Biochemist: The target is the internalin-like protein of Treponema pedis: MQGCTALTYLYCGNNQLASLNVQGFTALMYLYCNNNQLNSLNVQGLTALREVGCRNNKITSLNVQDCTALEWLSCYNNKLNEEAFILLFTDLPSRSSYAIKGTCYLYREADPTEGNCTDFTLSPALQAAFNNAKAKNWKMYKFIDSVGAEI

The starting nanobody, numbered sequentially, is: QVQLVESGGGPVEAGGSLRLSCAASGRTDDIFTIAWFRQAPGKEREFLSVLNWVTNSTSIADSVKGRFTMSRDPAKITVYLQMNGLKPEDTAVYYCAAHEGRSWSLLPKGQVPLDWGQGTQVTVSS

Structural biologist: All structures and binding effects here are computed predictions, not measurements.

Biochemist: In the binder's CDR3, Glu100 lies against target Tyr11 and Tyr32, hydrogen-bonds to Asn34 and salt-bridges Arg55, while Val112 has no stable contact. If Glu100→Val and Val112→Leu were made, would binding suffer?

Structural biologist: No, predicted binding improves, making this the best design so far. Val100 keeps both tyrosines, binder Asp30 takes over the salt bridge, and Leu112 makes no lasting contact. The aromatic patch may prefer a nonpolar neighbor, though either substitution could be responsible.

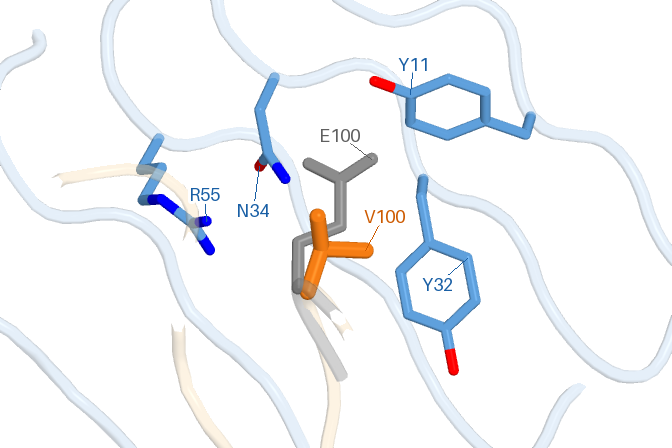
Glu100→Val beside target Tyr11, Tyr32, Asn34 and Arg55, with the old side chain gray, the new orange and target residues blue. The close-ups each come from a single predicted structure, whose polar contacts are dashed; a bond that most other predictions lack is treated as absent in the text.

Biochemist: In CDR1, Asp29 grazes target Arg55, Asn56 and Tyr76, and Phe32 rests on Trp72 and Tyr105. Are Asp29→Ser and Phe32→Ile bad news?

Structural biologist: The predicted news is neutral, so neither is kept. Ser29 makes a backbone hydrogen bond with target Tyr76. Ile32 meets the same rings as phenylalanine, suggesting this position needn't be aromatic.

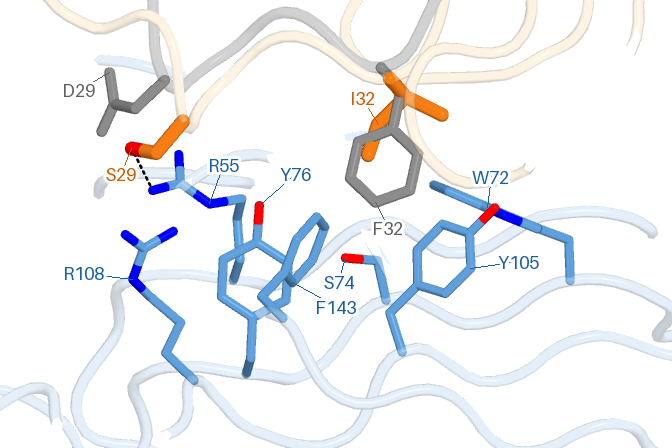
Asp29→Ser and Phe32→Ile near target Arg55, Trp72, Tyr76 and Tyr105.

Biochemist: Asp30 bonds with target Asn14, Asn35 and Arg55, while Asn52 in CDR2 brushes Tyr105. What would you anticipate from Asp30→Gln with Asn52→Ser?

Structural biologist: A predicted decline, so both are dropped. No reliable bound arrangement emerges. Losing the charge that pairs with target Arg55 might matter, but I can't separate the substitutions.

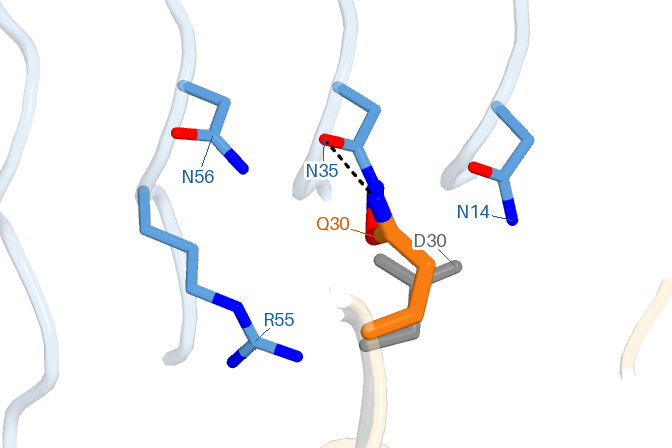
Asp30→Gln near target Asn14, Asn35, Arg55 and Asn56.

Biochemist: Arg102 in CDR3 salt-bridges target Glu71 and leans on Trp72. Would binding suffer with Arg102→Gly?

Structural biologist: No, computed binding improves, and this becomes the best design so far. Gly102 makes a backbone hydrogen bond with target Glu51, while binder Leu106 and Pro113 gain contact with target Tyr30 and Tyr9, respectively. Glycine probably lets the loop settle better, outweighing the lost salt bridge.

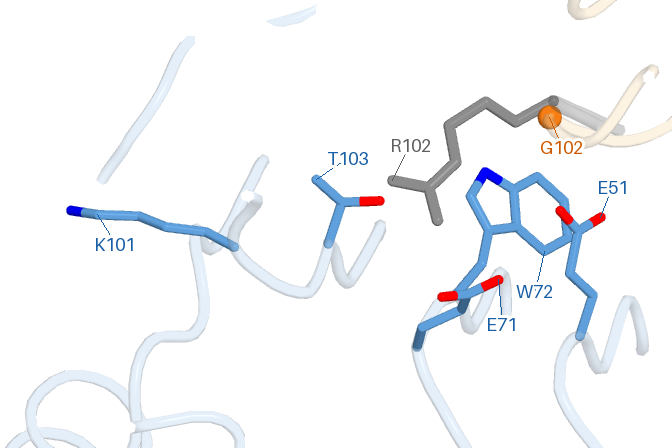
Arg102→Gly near target Glu51, Glu71 and Trp72.

Biochemist: Phe32 still rests on target Trp72 and Tyr105. Val54 in CDR2 touches Tyr105 and Phe143 and bonds backbone to backbone with Gly148. Are Phe32→Met and Val54→Ala bad news?

Structural biologist: No, predicted binding rises, and both join the best design so far. Met32 keeps the rings and adds target Arg55, Ala54 retains valine's contacts, and binder Asn52 hydrogen-bonds to target Tyr105, though Asp30 loses its salt bridge. Flexible methionine and compact alanine may fit more snugly, but neither earns the credit alone.

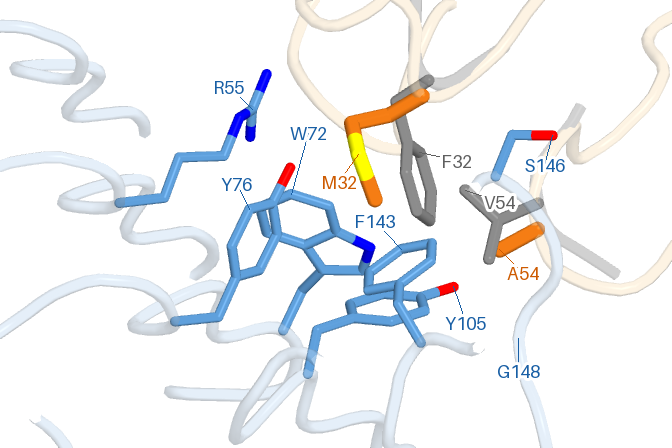
Phe32→Met and Val54→Ala near target Arg55, Trp72, Tyr105, Phe143 and Gly148.

Biochemist: Met32 now touches target Arg55, Trp72 and Tyr105. Val100 touches Tyr11 and Tyr32, with a backbone bond to Arg55. What do you expect from the reversions Met32→Phe and Val100→Glu?

Structural biologist: A large predicted decline, so we discard them. Glu100 hydrogen-bonds to target Tyr11 and Asn34, but both positions lose Arg55, and CDR3 contacts with target Tyr30 disappear. The new hydrogen bonds apparently don't compensate for poorer packing.

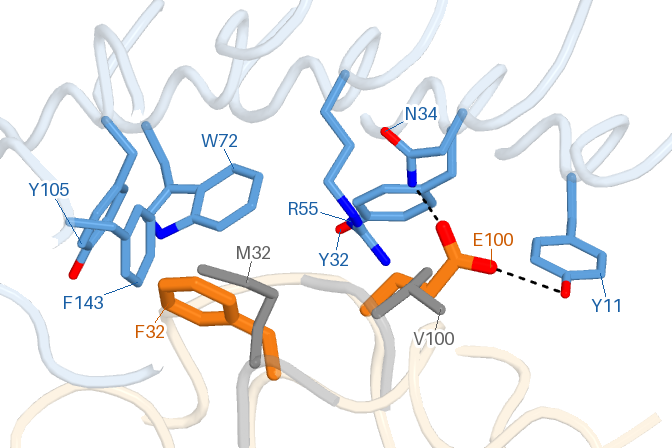
Met32→Phe and Val100→Glu near target Tyr11, Tyr32, Arg55, Trp72 and Tyr105.

Biochemist: Ser103 in CDR3 sits against target Tyr30 and makes a backbone bond with Glu51. If Ser103→Arg were made, would binding suffer?

Structural biologist: Yes, in the model it does, so serine stays. Arg103 keeps the backbone bond and salt-bridges target Glu71, but leaves Tyr30. Its bulk may suit this spot poorly, and an exposed salt bridge often buys little.

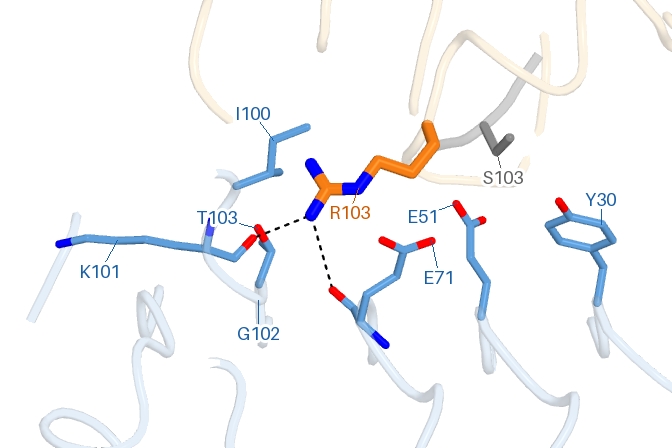
Ser103→Arg near target Tyr30, Glu51 and Glu71.

Biochemist: Ala54 meets target Tyr105, Phe143 and Gly148, while Leu106 in CDR3 now has no steady partner. Are Ala54→Tyr and Leu106→Val bad news?

Structural biologist: Yes, predicted binding falls, and neither stays. Tyr54 trades target Tyr105 for Ser146, Val106 reaches Tyr30, and binder Met32 and Val100 lose target Arg55. The large ring might displace the binder, although Val106 could contribute.

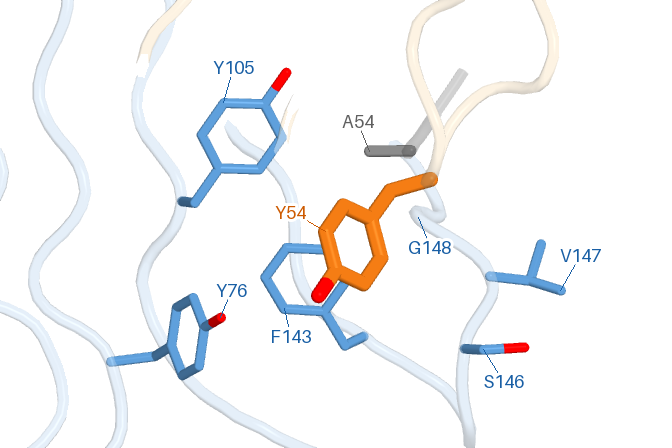
Ala54→Tyr near target Tyr105, Phe143, Ser146 and Gly148.

Biochemist: Thr33 in CDR1 makes no stable target contact. What would you anticipate from Thr33→Val?

Structural biologist: Essentially no predicted change, so threonine remains. Val33 also stays off the target, and contacts gained and lost elsewhere seem to balance.

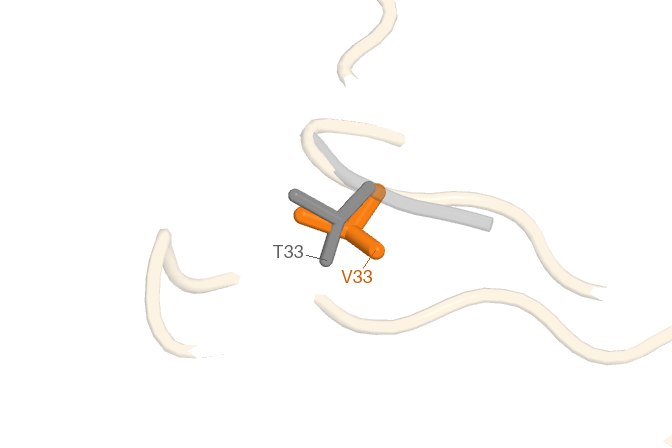
Thr33→Val, with no target residue close enough to draw.

Biochemist: Asn52 hydrogen-bonds to target Tyr105, and Pro108 in CDR3 has no lasting contact. Would binding suffer with Asn52→Asp and Pro108→Ile?

Structural biologist: Yes, computed binding weakens, and both are dropped. Asp52 keeps the bond and Ile108 gains nothing, while binder Leu107 loses target Tyr30. Removing proline may loosen the loop, or the added charge may be costly.

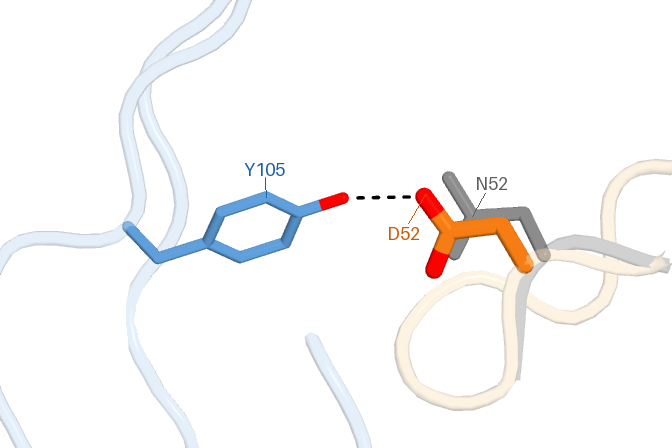
Asn52→Asp beside target Tyr105.

Biochemist: Ser103 touches target Tyr30 and Glu51, and Pro113 in CDR3 lies against Tyr9 and Tyr11. Are Ser103→Gly and Pro113→Phe bad news?

Structural biologist: No, the prediction is about level, and we keep neither. Gly103 holds the Glu51 bond but loses Tyr30, and Phe113 disengages. Binder Leu112 and Leu114 reach target Tyr30 and Tyr11, respectively, perhaps compensating.

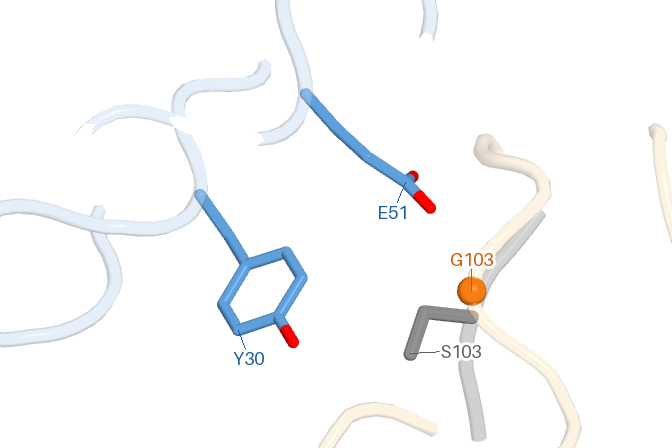
Ser103→Gly near target Tyr30 and Glu51.

Biochemist: Gly101 in CDR3 skims target Tyr32, Glu51 and Trp72, and Gly102 has its backbone bond with Glu51. What do you expect from Gly101→Arg with Gly102→Arg?

Structural biologist: A steep predicted decline, without a trustworthy complex, so the glycines stay. Earlier designs accommodate Arg102, so I suspect crowding at binder position 101, though that isn't isolated.

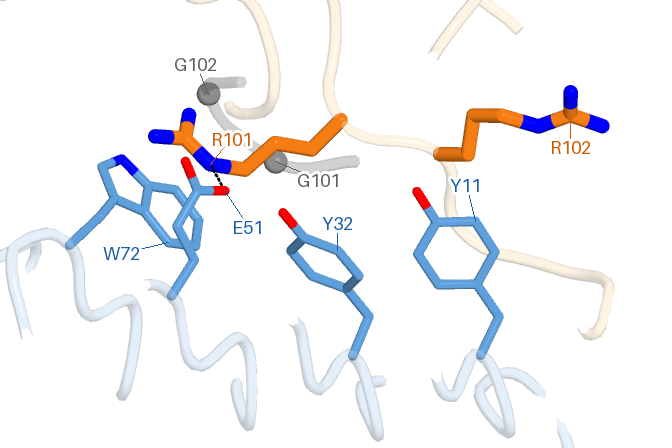
Gly101→Arg and Gly102→Arg near target Tyr32, Glu51 and Trp72.

Biochemist: Gly101 has those same light contacts, and Ser103 meets target Tyr30 and Glu51. If Gly101→Asn and Ser103→Asp were made, would binding suffer?

Structural biologist: Yes, predicted binding drops sharply, with no dependable placement, so both are discarded. Position 101 may lack room for a side chain, and target Glu51 could repel Asp103.

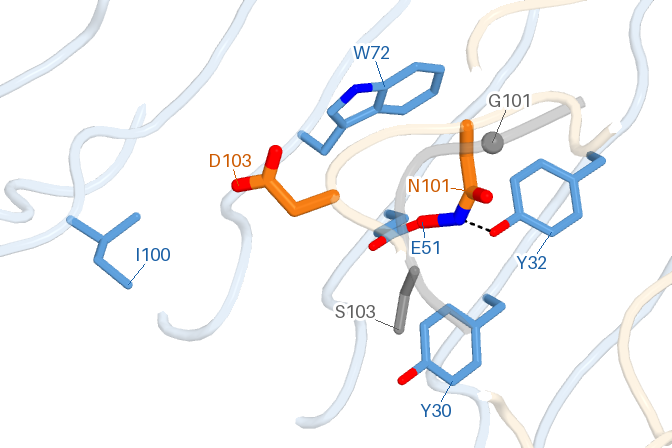
Gly101→Asn and Ser103→Asp near target Tyr30, Tyr32, Glu51 and Trp72.

Biochemist: In CDR3, His99 rests against target Tyr32, while Lys109 has no steady contact. Are His99→Phe and Lys109→Ile bad news?

Structural biologist: Yes, computed binding is far worse, and neither is kept. Neither new residue engages the target, and binder Met32 and Val100 lose target Arg55. Histidine's smaller, polar ring may help seat the loop, but Ile109 could also be responsible.

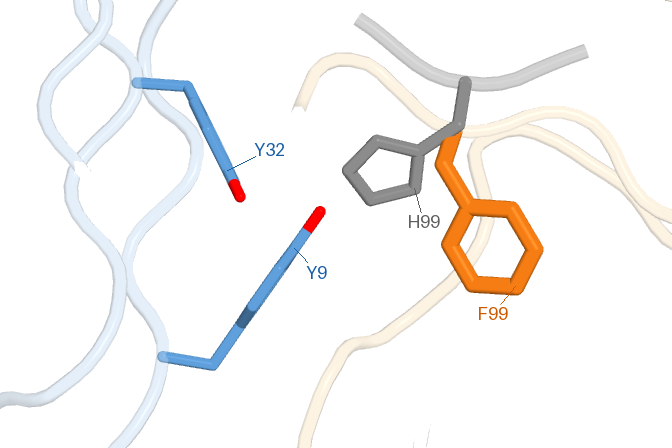
His99→Phe near target Tyr9 and Tyr32.

Biochemist: Ser103 contacts target Tyr30 and Glu51, and Leu106 has no stable partner. What would you anticipate from Ser103→Arg with Leu106→Tyr?

Structural biologist: A predicted decline, so we keep neither. Arg103 retains only its backbone bond. Tyr106 reaches target Tyr30 and Arg50, but binder Met32 and Val100 lose target Arg55. The added packing apparently cannot rescue Arg103, which is unfavorable alone.

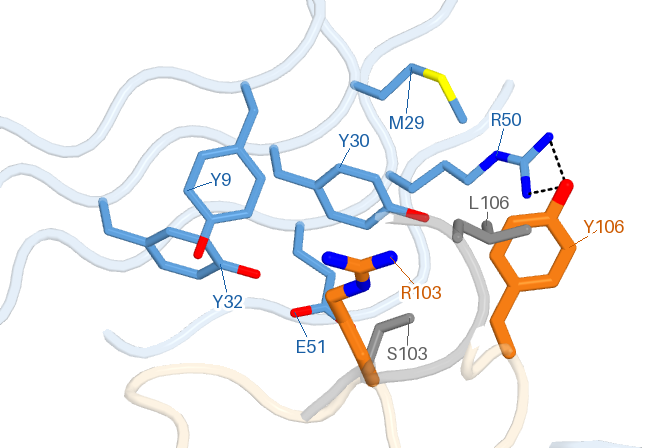
Ser103→Arg and Leu106→Tyr near target Tyr30, Arg50 and Glu51.

Biochemist: Which design is best overall?

Structural biologist: The one carrying Phe32→Met, Val54→Ala, Glu100→Val, Arg102→Gly and Val112→Leu. Its predicted binding is far better than the starting design's, with moderate confidence in the interface.

Its sequence is: QVQLVESGGGPVEAGGSLRLSCAASGRTDDIMTIAWFRQAPGKEREFLSVLNWATNSTSIADSVKGRFTMSRDPAKITVYLQMNGLKPEDTAVYYCAAHVGGSWSLLPKGQLPLDWGQGTQVTVSS

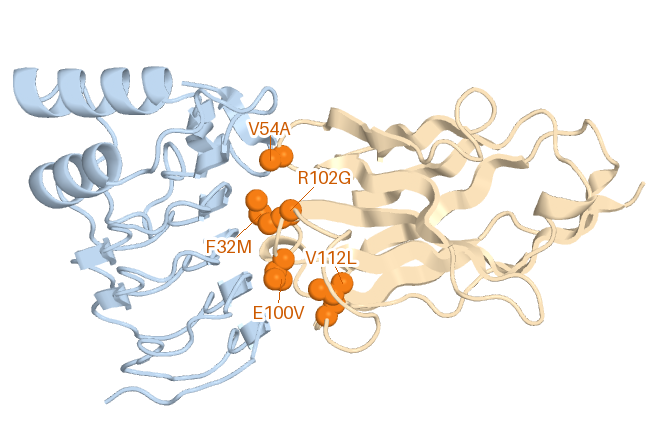
The final complex, with the target pale blue, the binder pale orange and side chains differing from the start as orange spheres.

Biochemist: So what does this target want from a binder?

Structural biologist: The predictions favor compact or flexible, mostly nonpolar side chains against its aromatic strands. Binder His99 and Val100 cover target Tyr32, with Val100 also on Tyr11, while binder Leu107, Leu112 and Pro113 share the patch of target Tyr9, Tyr11 and Tyr30. Binder Met32 spans target Arg55, Trp72 and Tyr105, and a small residue at binder position 54 fits against target Tyr105 and Phe143, bonding to Gly148 through its backbone.

They also favor glycine at binder positions 101 and 102 and a small residue at 103, with the backbones of 102 and 103 bonding to target Glu51. Polar support comes from binder Arg27, Asp30 and Asn52, which hydrogen-bond to target Asn14, Asn35 and Tyr105, respectively.

The clearest thing to avoid is arginine at 102 or 103, despite its salt bridge to target Glu71. Glutamate at 100, a side chain at 101, and tyrosine at 54 or phenylalanine at 99 also look unfavorable, though that evidence comes only from paired substitutions.